The target is spermidine acetyltransferase from Gammaproteobacteria.

Target sequence: MKLDRITKHNIHDVLRLKLKEEQIGFVSSNAFSIAESSVNPDYQTRAATVDGKVVGFAMYTEWVNALWMKEQKPEEYYIPRVMVDKSYQGNGYGRQLMVLLLNEIEKNQPKAIHIVYCPDNTVAKELYISLGFVEYGKDSCGDTLARLTF

Starting minibinder sequence: SNFRRDFDHPPETERELDEMQRIGNRDVVAGLRYGKKLARKYESPLVHEDILAYFLIANEEGGFSDEAKELFSEILAIAGEKMRRERLAARQ

All structures here are predicted, and every outcome is computed from them rather than measured.

Problem: Binder I57, in helix 3, rests against target H12 and L15. How does I57K compare with the starting design, our initial baseline?

Solution: The mutant ranks worse and is set aside. It cannot be placed reliably on the target, but a charge probably suits the surface of L15 less than isoleucine does.

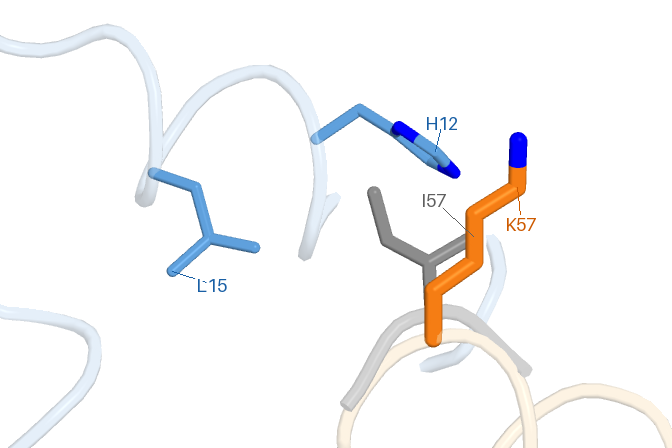
I57K beside target H12 and L15, with the old side chain gray, the new one orange and target residues blue. Here and below, any dashes link polar atoms that lie close in one sampled model; the discussion ignores those that don't recur across predictions.

Problem: Binder A53, also in helix 3, just grazes target L15 and A31. What does A53D do?

Solution: It is predicted to be severely damaging and is dropped. The binding arrangement is uncertain, though burying a carboxylate beside two nonpolar residues would likely be costly.

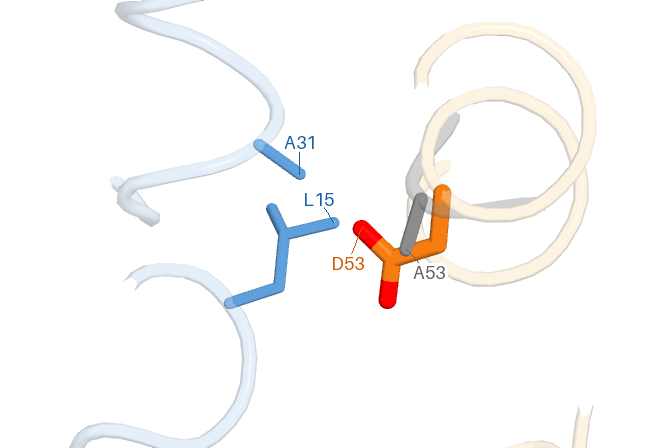
A53D with target L15 and A31.

Problem: Binder loop residue R4 lightly brushes target R16. Does reversing its charge with R4E matter?

Solution: The ranking hardly moves, so the baseline stays. E4 also only brushes target R16, perhaps too loosely for charge to count.

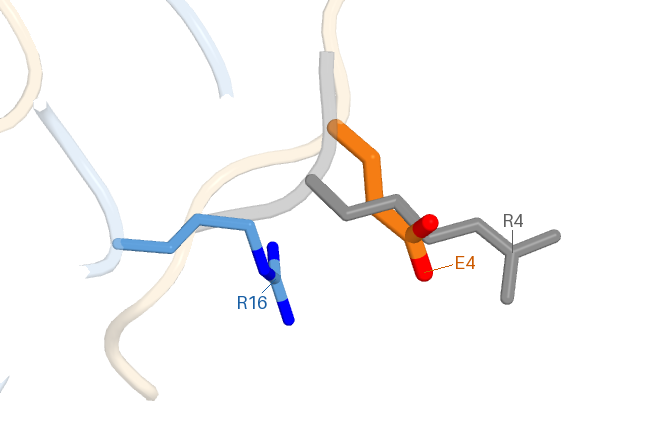
R4E near target R16.

Problem: Its loop neighbor R5 has no consistent target contact. How does R5L fare?

Solution: This mutant ranks far better and becomes the baseline. L5 settles against target L15, binder F3 gains target L15 and R16, and binder L52 gains target A35. Leucine seems to anchor the loop in a hydrophobic cluster.

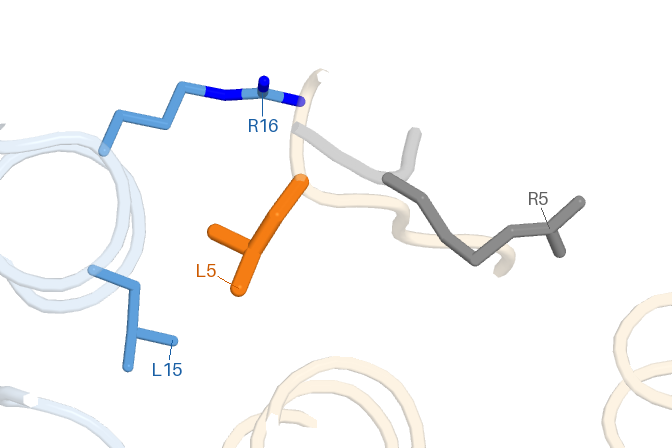
R5L with target L15 and R16.

Problem: Binder R87, in helix 4, forms a salt bridge with target D143. What follows from R87N?

Solution: The substitution is predicted to be tolerated but is not kept. N87 has no lasting target contact, and binder L88 loses target C141, so the bridge appears dispensable here.

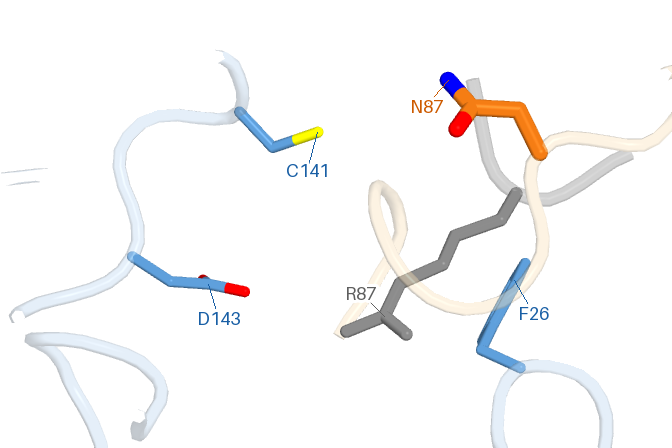
R87N with target F26, C141 and D143.

Problem: Binder L76, in helix 4, lies against target F32, A35 and E36. What happens with L76V?

Solution: It ranks about level with the baseline, which stands. Valine loses target F32 but retains A35 and E36, apparently enough packing for this position.

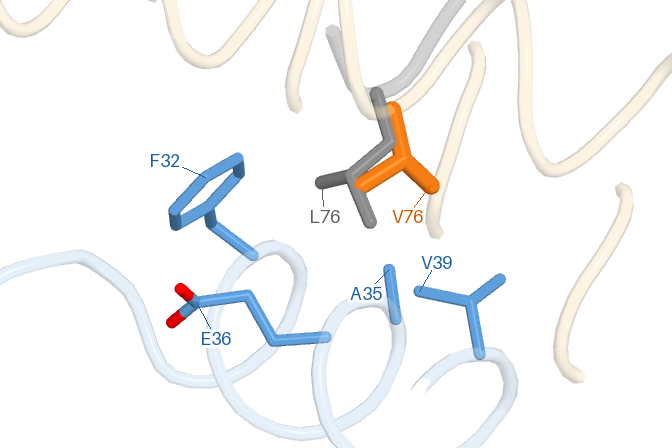
L76V with target F32, A35, E36 and V39.

Problem: Binder L5 touches target L15, while L52, in helix 3, touches target F32 and A35. How do L5Y and L52I fare together?

Solution: The pair is computed to be highly unfavorable and is discarded. Y5 shifts to target H12, hydrogen bonding with it, and I52 shifts to target A31. Despite new contacts elsewhere, binder F3 loses target H12, L15 and R16. A disrupted loop cluster may be responsible, though neither substitution can be singled out.

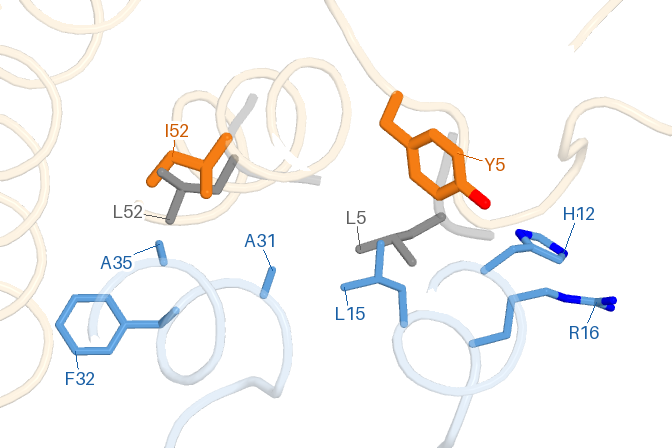
L5Y and L52I with target H12, L15, R16, A31, F32 and A35.

Problem: What if binder L5, which leans on target L15, is changed alone, as L5D?

Solution: The mutant ranks far worse, so leucine remains. D5 finds no stable partner, and binder F3 loses target H12, although binder D6 reaches target K18. Aspartate presumably cannot supply the hydrophobic anchor.

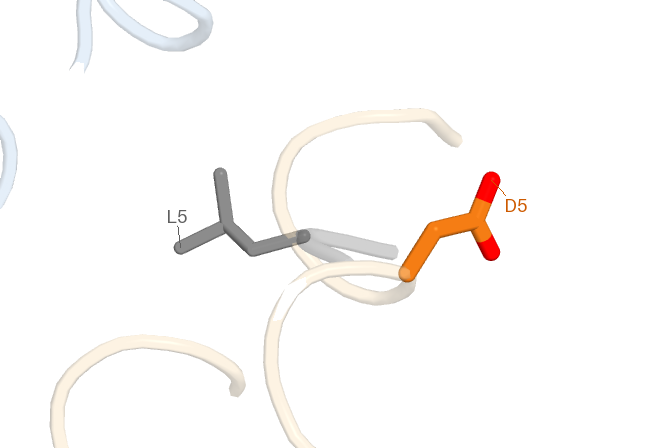
L5D, with the old binder overlaid on the new pose.

Problem: In binder helix 4, E86 makes no regular target contact and R87 pairs with target D143. What do E86R and R87K do?

Solution: Together they are predicted to be advantageous, and both enter the baseline. R86 meets target G25 and hydrogen bonds to its backbone. K87 keeps the salt bridge and adds target F26 and C141. Either substitution could help by engaging these target loops more fully.

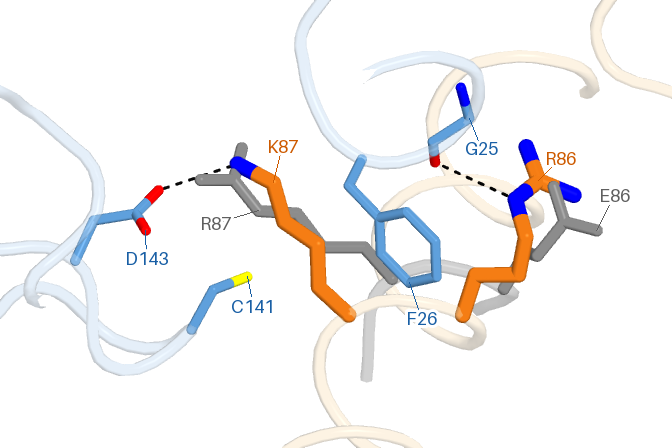
E86R and R87K with target G25, F26, C141 and D143.

Problem: In binder helix 3, A53 now contacts target L15, and L56 covers target A31, I34 and A35. How does A53R with L56F rank?

Solution: It ranks far worse, and neither is kept. R53 hydrogen bonds to the backbone of target L15, and F56 meets target I11, I34 and S38. Binder F3 loses target H12, L15 and R16, suggesting that one or both larger residues displace the loop.

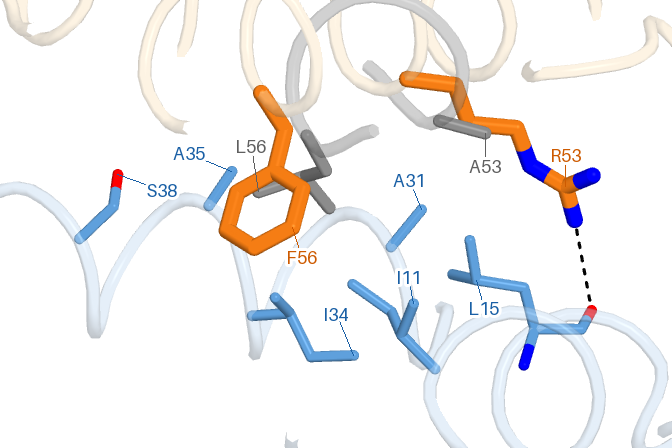
A53R and L56F with target I11, L15, A31, I34, A35 and S38.

Problem: Binder A53 sits against target L15, and binder L76 against target F32, A35 and E36. What about A53I with L76Y?

Solution: This combination is predicted to be very damaging, leaving the baseline unchanged. I53 adds target A31, while Y76 adds target V39 and a hydrogen bond to E36. However, binder R4, L5 and E49 lose target R16, L15 and S29, respectively. Those losses may outweigh the local gains.

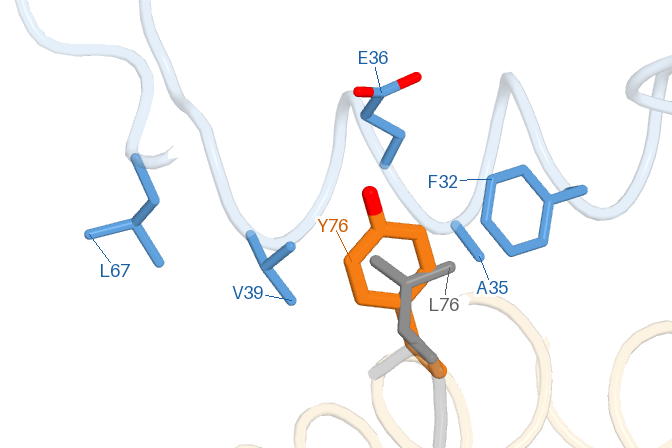
L76Y with target F32, A35, E36, V39 and L67.

Problem: Binder E60, in helix 3, touches target K8. Binder R91, in helix 4, touches target P119 and G142, hydrogen bonds to the C141 backbone and pairs with D143. What do E60I and R91K change?

Solution: The ranking is essentially the same, and neither is adopted. I60 contacts target T7, K8 and I11, and K91 preserves both polar interactions. Binder R84 loses target C141 and binder K87 loses target F26, so gains and losses may cancel.

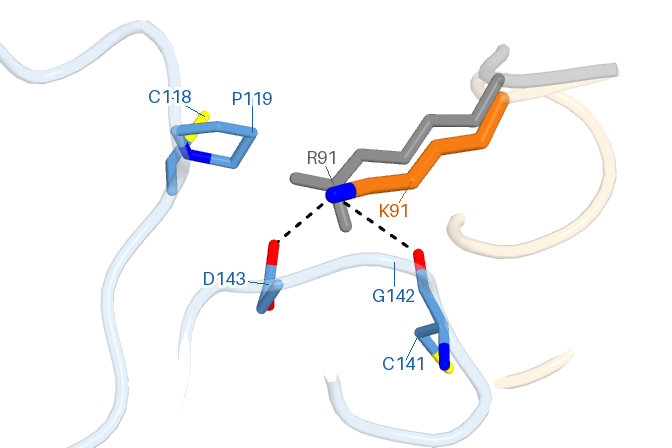
R91K with target C118, P119, C141, G142 and D143.

Problem: Binder E49, in helix 3, touches target S29, and binder F72, in helix 4, touches target A35. How do E49D and F72L fare?

Solution: The pair is computed to be favorable and joins the baseline. D49 hydrogen bonds to target S29, and L72 spans target A35 and V39. Binder F64, K69 and M83 gain target S38, V39 and G25, respectively. The smaller side chains may let the helices seat more closely, but their separate contributions are unknown.

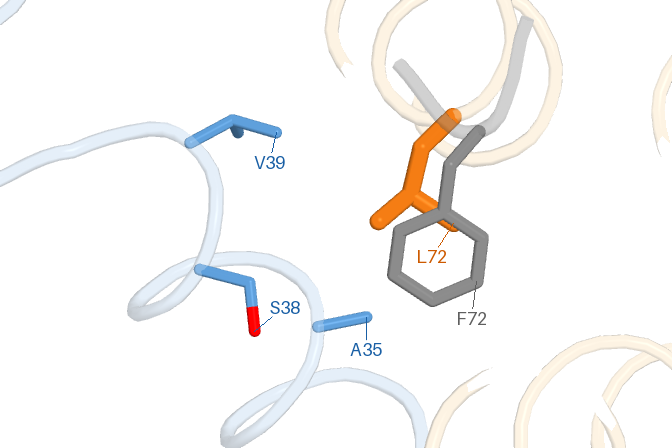
F72L with target A35, S38 and V39.

Problem: Binder A79, in helix 4, rests on target F32. What does removing its methyl group with A79G do?

Solution: The effect is predicted to be neutral, and alanine stays. Glycine only skims target F32, but binder H48 now reaches that ring and binder L52 reaches target A35, possibly compensating.

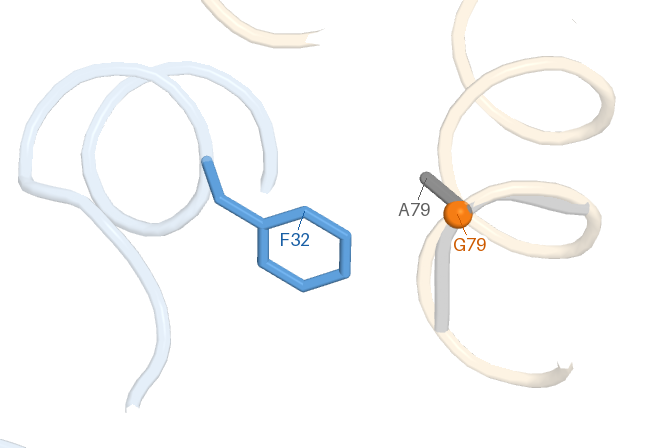
A79G beside target F32.

Problem: Binder loop residue F3 covers target H12, L15 and R16, while binder A53 now only grazes target L15 and A31. How does F3D with A53Y compare?

Solution: It ranks about the same and is not carried forward. D3 has no steady partner, and binder R4 loses its backbone hydrogen bond to target R16. Y53, however, lies against target L15 and hydrogen bonds to H12 and R16, so it may take over the role of binder F3.

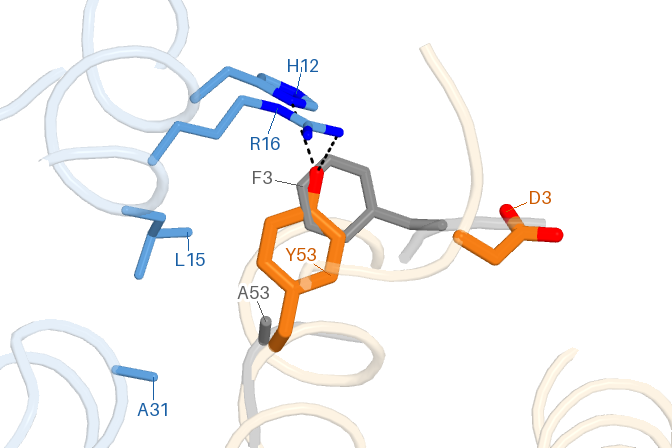
F3D and A53Y with target H12, L15, R16 and A31.

Problem: Binder loop residue F7 scarcely reaches target R16. What does F7Y do?

Solution: It is predicted to be tolerated without benefit, so the baseline holds. Y7 merely brushes target K18, suggesting a peripheral position.

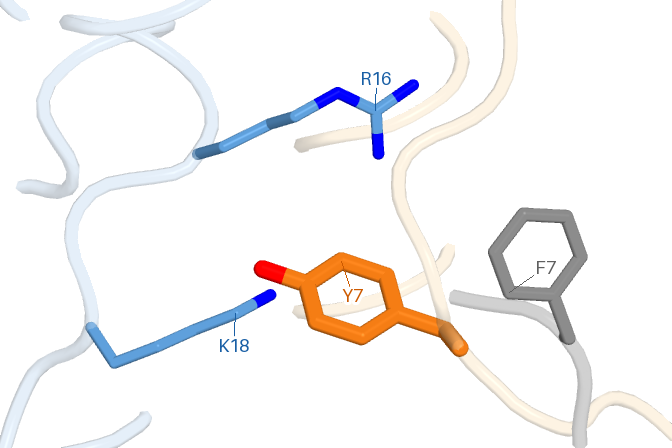
F7Y near target R16 and K18.

The best design overall carries R5L, E49D, F72L, E86R and R87K. It ranks far better than the start, and its interface is confidently predicted.

Final sequence: SNFRLDFDHPPETERELDEMQRIGNRDVVAGLRYGKKLARKYESPLVHDDILAYFLIANEEGGFSDEAKELLSEILAIAGEKMRRRKLAARQ

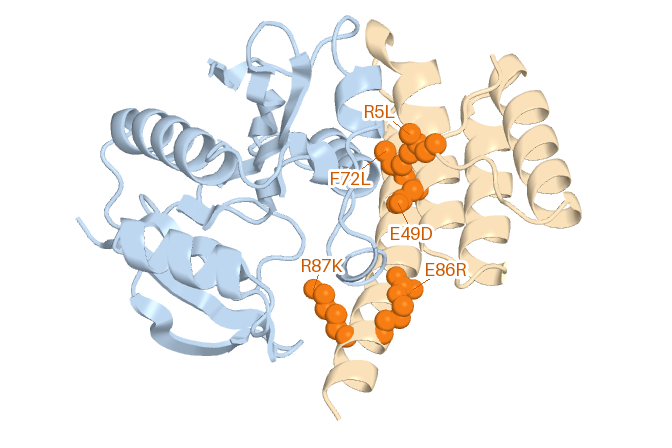
The final complex, with the target pale blue, the binder pale orange and side chains that differ from the start as orange spheres.

The predictions favor a binder that covers two largely nonpolar target patches. Around target I11, H12 and L15, they favor leucine at binder position 5, the clearest single gain, alongside F3 and I57. Along target A31 to V39, binder L52, L56, L72 and L76 provide medium-sized aliphatic packing, with valine tolerated at 76.

At the target's loops, the favored design uses polar partners: binder D49 for target S29, binder R86 for the target G25 backbone, and binder K87 and R91 for target D143. The gains here come from paired substitutions, and the salt bridge at 87 appears optional.

The predictions disfavor aspartate at binder 5 or 53 and lysine at 57, all near target L15. Added bulk at 5, 53, 56 or 76 also calls for caution, since such pairs mostly rank far worse while loosening the binder's N-terminal loop. A53Y with F3D is the exception, plausibly because tyrosine covers the patch that the loop gives up.